# An antibody Fv against a bacterial thioredoxin family protein

Our target is a small bacterial protein of the thioredoxin family. The site we are looking at takes in the face of a helix and the loops around it, mixing exposed charges with small hydrophobic patches.

Here is the target: MDILILATKNCAHRPILERELKDLDVNYKVKYVEDDPEAMEKYQIRNSPNLVVNEEVVFRASPDASLPTDEELENYLNK

And here is the starting Fv: VH: QVQLKQSDAELVKPGASVKISCKASGYTNTHYFIHWVKQKPEQGLDWIGYIYLRFGDTKYNEKFKDKVTLTADKSSSTASMHLNSLTSEDSAVYFCKRFLDEQEYWGQGTTLTVSS VL: DILMTQSHKFMSTSVGDRVSITCKASQDILFHLAWYQQKPGRSPKVLIYSASDRFTGVPDRFTGSGSGTDFTLTISNVQSEDLTDYFCQQVYQPPLTFGVGTKLELK

Predicted starting complex, target first:
Amino acid sequence: MDILILATKNCAHRPILERELKDLDVNYKVKYVEDDPEAMEKYQIRNSPNLVVNEEVVFRASPDASLPTDEELENYLNK
Amino acid sequence: QVQLKQSDAELVKPGASVKISCKASGYTNTHYFIHWVKQKPEQGLDWIGYIYLRFGDTKYNEKFKDKVTLTADKSSSTASMHLNSLTSEDSAVYFCKRFLDEQEYWGQGTTLTVSS
Amino acid sequence: DILMTQSHKFMSTSVGDRVSITCKASQDILFHLAWYQQKPGRSPKVLIYSASDRFTGVPDRFTGSGSGTDFTLTISNVQSEDLTDYFCQQVYQPPLTFGVGTKLELK
């Protein structure tokens, strides 16, 4: 299972999403859209952070938006 | 329905401290941010910071880090902003806001007046 | 800190006109810009986020455009209720700074 966070470098919400994944004992990678324009285009990133599971975007943040609940994260990860 | 209800207007003396509260109703999960915004009539809007209700994680605008402390009580769905050592420069309307289900919700605002 | 500059504090227009309000960021913020409307004595109301995404319930006469450093809110067919204050905000990185606002007034 490939789990990827796509975010802007100075995104305030990304560290909190990371903490939610760590609380669920989940391994993940982080890529920054500023360093990877191909990923930004491939996944059509407009906001930050985003969660990608097996090359599918399962969560896209809006500015100032809620982050996924534990139940939502578990559902994304069982795919 | 989702509402953010802020505490009542405050009139206080310089040097005092005040607590402004923001209570969410109609919604029980804690996976959201409460942002705080200061508005003075002639100076526009200043972003103060946020708190993530679930973990209590905060981020402050450096401009306010020594003035403001943000707290949250997730059992009551209440975020609070504590302002210390009040001066006339702290007189403003203070708003809390959040985003839920592609909607942005603002509290009604709390007017703080610091008067000698 | 990212400075958000709205070059016109006041703009005059007439009902039925088309007006454009500008906002410039001091550095590249990609699309991470919101536009707000605020009427006197009221809380701000979001109109546009992600530079061009109209919020649900916002009339289609409000259009956001731009990316990078230069952003525009265009109001076509101005209505009398549109004669109020407009703010941009960058939501790219903290502190999430606002422009000083543009007041739209009757010509």

We number sequentially along each chain, without an antibody numbering scheme. Every structure and every effect on binding here is computed, not measured.

At the start, the heavy chain covers the target's helix from His13 to Glu20 and the stretch from Ser62 to Asp70. The light chain meets target Thr8, Glu34, Arg46 and Pro63, among others. We compare each mutant with the running best, which for now is the starting design.

## The Asp64 loop and the helix face

We begin with heavy-chain His35 to Lys and light-chain Tyr92 to Thr, a pair predicted to disfavor binding. The histidine hydrogen-bonds to target Asp64, while the tyrosine rests against target Thr8 and hydrogen-bonds to Glu34. Lysine could pair with an aspartate, but its reach differs from histidine's, and threonine is much shorter than tyrosine. The mutant cannot be placed reliably, so poor fit is only an inference. We keep the starting design.

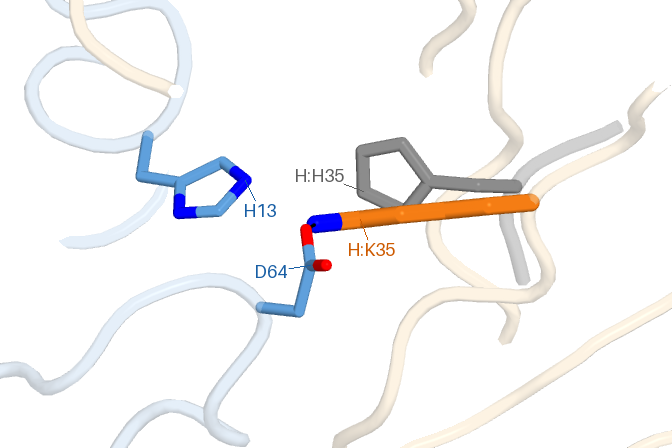
Heavy-chain His35 to Lys, with the old side chain gray, the new one orange, and target His13 and Asp64 blue. The close-ups each come from a single predicted structure, whose polar contacts are dashed; the text follows the consensus of the predictions, so the two can differ.

For heavy-chain Phe55 to Gln with heavy-chain Lys97 to Thr, the model expects binding to fall sharply. The phenylalanine lies across target Ile16, Arg19 and Glu20, and the lysine forms a salt bridge with target Asp64. No trustworthy pose emerges, but giving up hydrophobic cover and a charge pair together is a plausible cause.

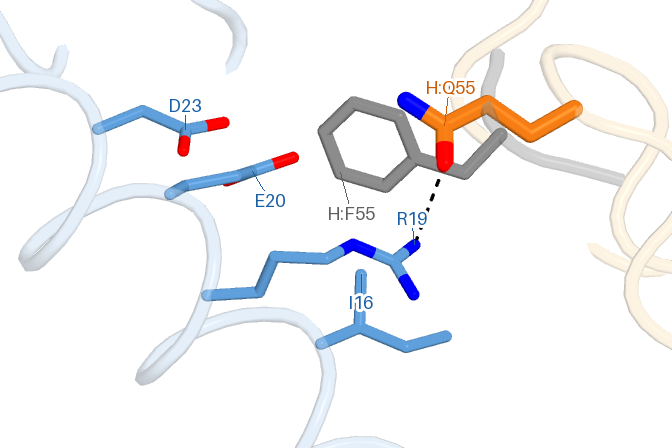
Heavy-chain Phe55 to Gln, beside target Ile16, Arg19, Glu20 and Asp23.

## The light-chain rim

We check light-chain Phe31 to Tyr and His32 to Glu in silico, and they look like an upgrade. The tyrosine keeps the contact with target Arg46 and adds Met40, which light-chain Leu30 now touches too. The glutamate stays against target Asn47 but loses Thr8. Broader cover of the methionine may help, as may an acid near the arginine, though no new salt bridge appears. We carry both replacements forward.

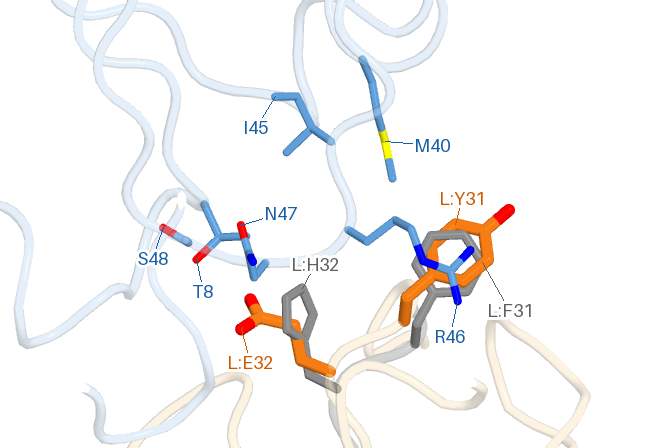
Light-chain Phe31 to Tyr and His32 to Glu, near target Thr8, Met40, Arg46 and Asn47.

Light-chain Tyr92 to Trp and Pro94 to Gly are predicted to disfavor binding strongly. Tryptophan lacks the hydroxyl that bonds to target Glu34, and glycine removes a ring that sits against target Ala12. Glycine may also loosen the loop, but we have no dependable structure of this mutant to tell us.

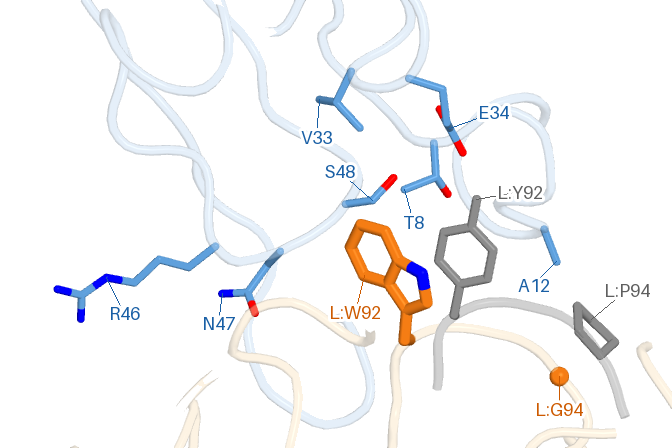
Light-chain Tyr92 to Trp and Pro94 to Gly, near target Thr8, Ala12 and Glu34.

For heavy-chain Arg98 to Lys, with light-chain Tyr31 to Leu and Ser50 to Gly, binding is expected to fall. By now the arginine only grazes target Ser66, and the lysine finds no steady partner. Leucine keeps target Arg46 but loses Met40. Glycine keeps its backbone hydrogen bond to target Arg46, without serine's close contact. The likely cost is thinner coverage of this patch.

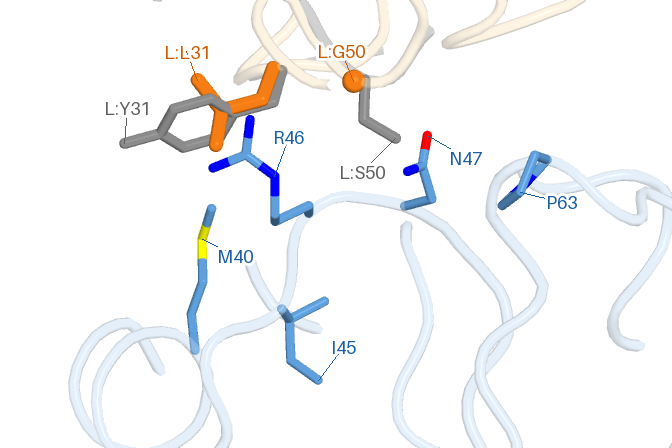
Light-chain Tyr31 to Leu and Ser50 to Gly, near target Met40, Arg46 and Asn47.

## Target His13 and the Ser62 to Thr69 loop

Checked in silico, heavy-chain His31 to Asn with light-chain Val91 to Phe and Leu96 to Arg looks like an upgrade. Asparagine keeps the backbone pairing with target Leu67, and trades a hydrogen bond to Ser66 for bonds to Glu20 and the Pro68 backbone. Heavy-chain Asn29 settles against target Thr69, and the phenylalanine offers target Pro63 a larger surface.

Where leucine only brushes target Asp64, arginine makes a salt bridge and also hydrogen-bonds to target His13. Better polar pairing may explain the gain, but we cannot credit any single replacement. All three enter the running best.

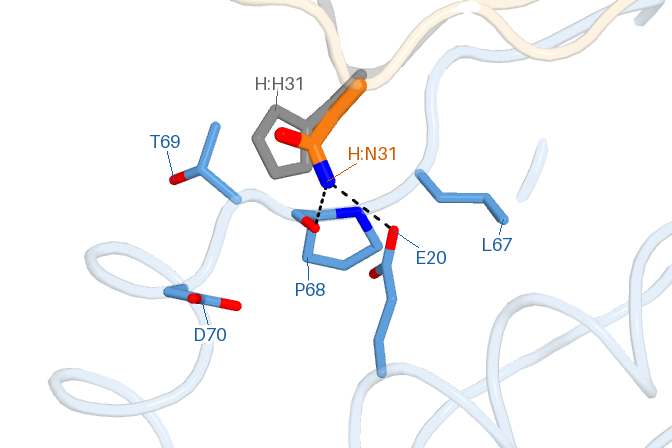
Heavy-chain His31 to Asn, near target Glu20, Leu67, Pro68 and Thr69.

Heavy-chain Phe99 to Pro with light-chain Tyr92 to Arg strongly disfavors predicted binding. The phenylalanine leans on target Ser62 and Ala65, and its backbone hydrogen-bonds to Ser66. Proline has neither an aromatic ring nor an amide hydrogen, and arginine puts a flexible charge where a ring meets target Thr8 and Glu34. Either could hurt, but the pose is too uncertain to say.

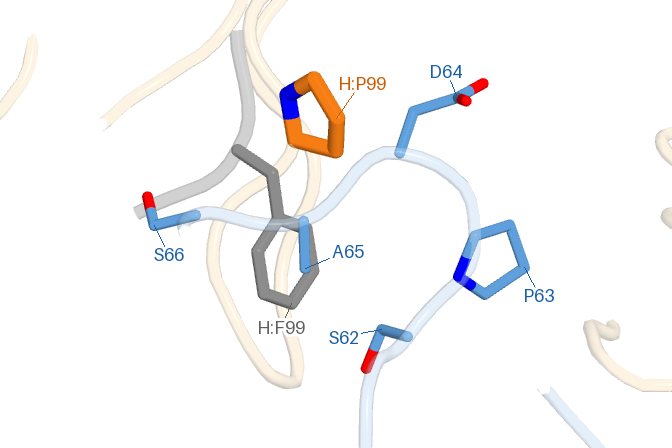
Heavy-chain Phe99 to Pro, beside target Ser62 through Ser66.

For heavy-chain Tyr50 to Trp and Arg98 to Val, the model expects binding to rise. Tryptophan gives up a hydrogen bond to the backbone of target Ala12 but still covers Ala12 and His13. Valine makes no lasting contact, yet heavy-chain Tyr32 now meets target Ser66, and heavy-chain Phe99 shifts its hydrogen bond to that serine's backbone. The broader ring, a better-seated loop or both may be responsible. We carry this pair forward.

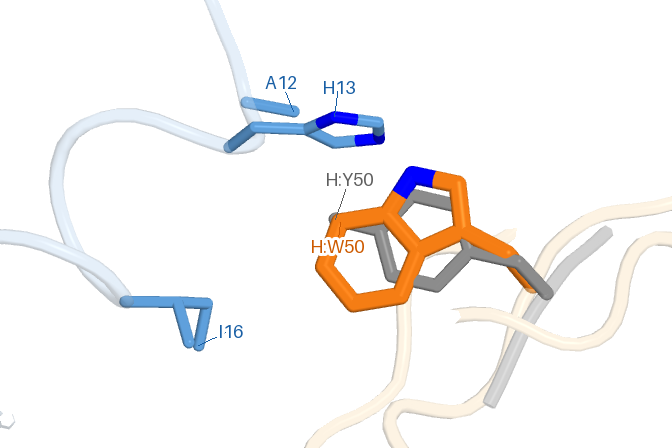
Heavy-chain Tyr50 to Trp, near target Ala12, His13 and Ile16.

## Aromatic contacts across both chains

We check heavy-chain Tyr52 to Asn with light-chain Phe91 to Val and Tyr92 to Phe, and in silico this looks like a large downgrade. The heavy-chain tyrosine spans target Ile16 and Leu67 and bonds to Glu20, whereas asparagine hardly reaches Ile16. Valine lets go of target Pro63, and phenylalanine keeps Thr8 but loses Glu34. Heavy-chain Asn31 and light-chain Arg96 also lose contacts, suggesting that the loosening spreads.

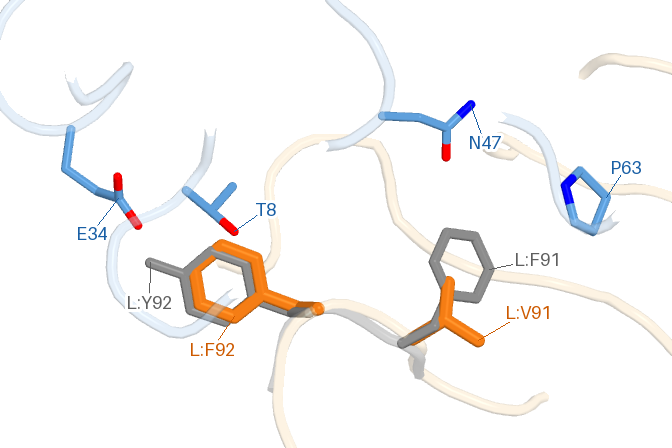
Light-chain Phe91 to Val and Tyr92 to Phe, near target Thr8, Glu34, Asn47 and Pro63.

Heavy-chain Phe33 to Pro and Asp57 to Asn are predicted to disfavor binding. The phenylalanine bridges target His13, Ile16 and Leu67, while proline meets Asp64 and Ala65 instead. Neutral asparagine stays on target Ile16 but loses the salt bridge to Arg19. Heavy-chain His35 loses its bond to target Asp64, and heavy-chain Tyr52 swaps target Glu20 for His13 and the Ala65 backbone. The new contacts apparently do not repay the losses.

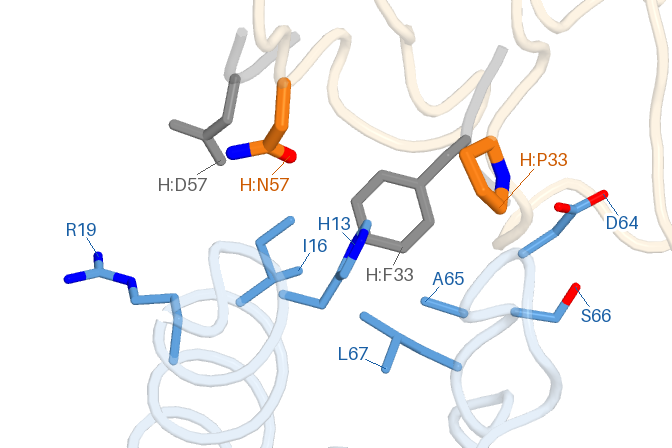
Heavy-chain Phe33 to Pro and Asp57 to Asn, near target His13, Ile16, Arg19, Asp64 and Leu67.

For light-chain Tyr49 to Trp, Ser50 to Lys and Tyr92 to His, the model expects binding to fall. Tryptophan leaves target Pro63 and only skims Ser62 and Asp64. Lysine loses serine's hydrogen bonds to target Arg46 and Asn47, perhaps because a long positive side chain sits poorly beside arginine. Histidine has no stable contact, and heavy-chain Phe99 loses its backbone bond to target Ser66, although light-chain Arg96 gains a bond to the target's Pro63 backbone.

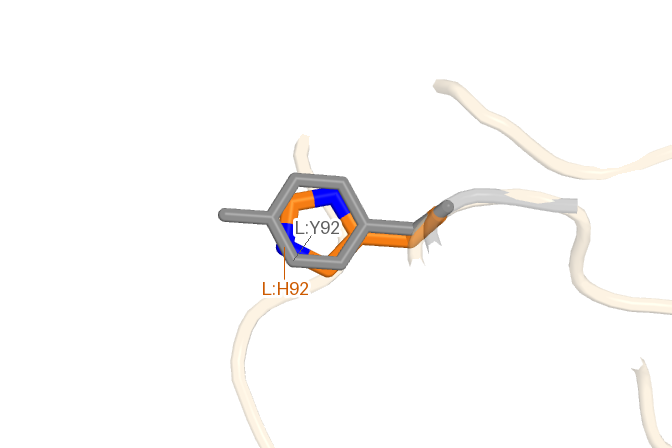
Light-chain Tyr92 to His, with the old binder laid onto the new pose and no target residue close enough to draw.

## The polar edges

Heavy-chain Arg54 to Thr with light-chain Tyr31 to Ser looks like a downgrade in silico. The arginine forms salt bridges with target Glu20 and Asp70, and the tyrosine covers target Met40 and Arg46. Neither replacement stays in contact, presumably because both are too short. Heavy-chain Asn31 also loses its bonds to target Glu20 and Pro68, while gaining one to the Leu67 backbone.

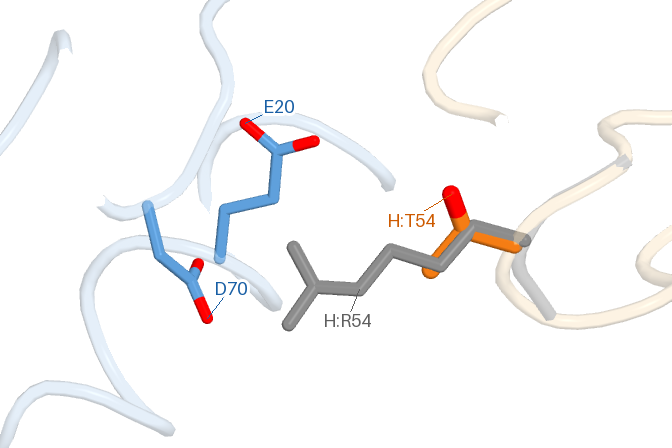
Heavy-chain Arg54 to Thr, with target Glu20 and Asp70.

Heavy-chain Asn31 to His with light-chain Tyr31 to Phe, both returns to starting residues, is predicted to disfavor binding. Phenylalanine still touches target Met40 and Arg46. Histidine keeps the backbone pairing with target Leu67 but lacks the hydrogen bonds to Glu20 and Pro68. That is the visible loss, though we cannot rule out a role for the tyrosine's hydroxyl.

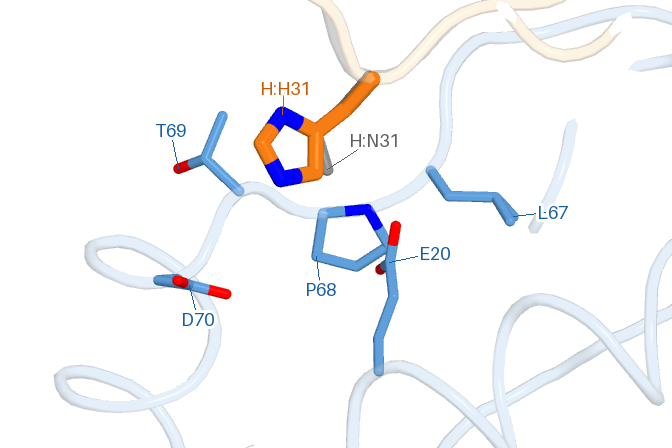
Heavy-chain Asn31 to His, near target Glu20, Leu67, Pro68 and Thr69.

For light-chain Ser52 to Trp and Tyr92 to His, the model expects binding to hold. Tryptophan lies against target Arg46 in place of serine's hydrogen bond, and histidine keeps target Thr8 but loses Glu34. Either the Glu34 bond is dispensable or the new ring makes up for it. The running best stays as it is.

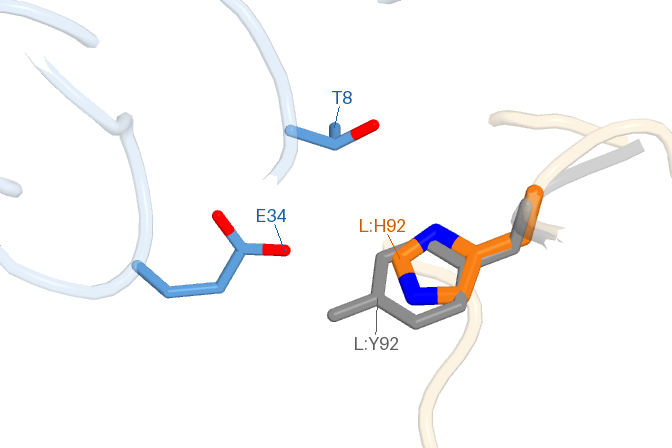
Light-chain Tyr92 to His, with target Thr8 and Glu34.

We check heavy-chain Asn31 to His with light-chain Glu32 to Met and Arg96 to Leu in silico, and it looks like a wash. Histidine again loses the bonds to target Glu20 and Pro68, and leucine gives up the Asp64 salt bridge and the His13 bond. Methionine, however, nestles against target Asn47 and Ser48, which the glutamate by now only brushes. That may offset the losses, but the contacts do not settle it. We keep the running best.

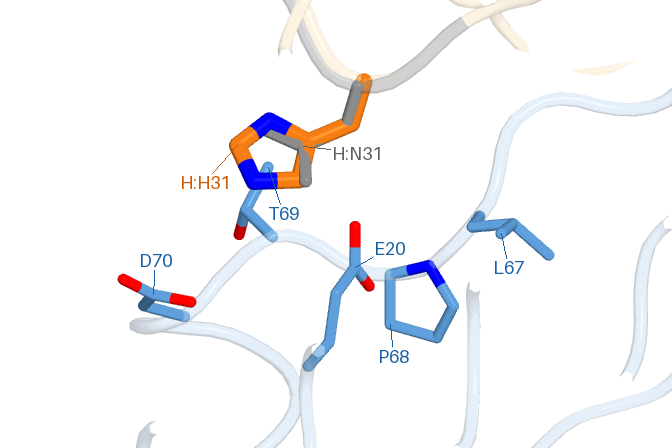
Heavy-chain Asn31 to His, beside target Glu20 and Leu67 through Asp70.

## The whole interface

The overall best carries heavy-chain His31 to Asn, Tyr50 to Trp and Arg98 to Val, with light-chain Phe31 to Tyr, His32 to Glu, Val91 to Phe and Leu96 to Arg. Its predicted binding is far better than the starting design's, and its interface is modelled with moderate confidence.

Here is its sequence: VH: QVQLKQSDAELVKPGASVKISCKASGYTNTNYFIHWVKQKPEQGLDWIGWIYLRFGDTKYNEKFKDKVTLTADKSSSTASMHLNSLTSEDSAVYFCKVFLDEQEYWGQGTTLTVSS VL: DILMTQSHKFMSTSVGDRVSITCKASQDILYELAWYQQKPGRSPKVLIYSASDRFTGVPDRFTGSGSGTDFTLTISNVQSEDLTDYFCQQFYQPPRTFGVGTKLELK

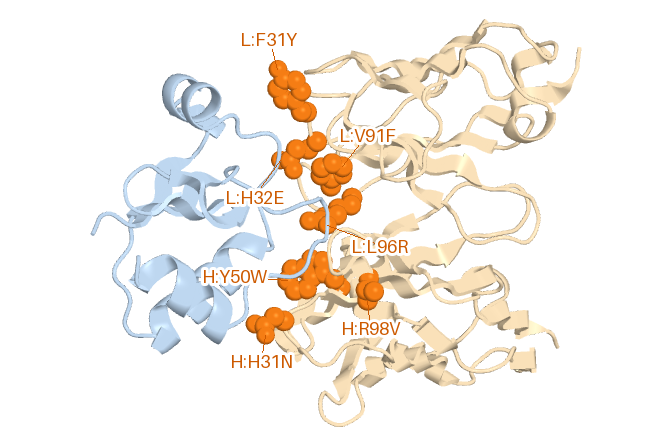
The final complex, with the target pale blue, the binder pale orange and the side chains that differ from the start as orange spheres.

So what does this target want? Because replacements come in groups, our answer is an inference. The predictions favor aromatic rings at heavy-chain 33, 50, 52 and 55 over the target's helix, and at heavy-chain 99 and light-chain 91 against its Pro63 loop. They favor light-chain Tyr31 across target Met40 and Arg46, and a compact hydrogen-bonding residue at heavy-chain 31.

They also favor matched charges: heavy-chain Arg54 for target Glu20 and Asp70, heavy-chain Asp57 for target Arg19, and heavy-chain Lys97, supported by His35, for target Asp64. Light-chain Arg96 and Tyr92 and heavy-chain Asn31 suit their partners, though each can be replaced in some combination without a predicted loss. The predictions argue against combinations that put proline in place of contacting rings, neutralize the heavy chain's salt bridges, or shorten side chains until they no longer reach the target.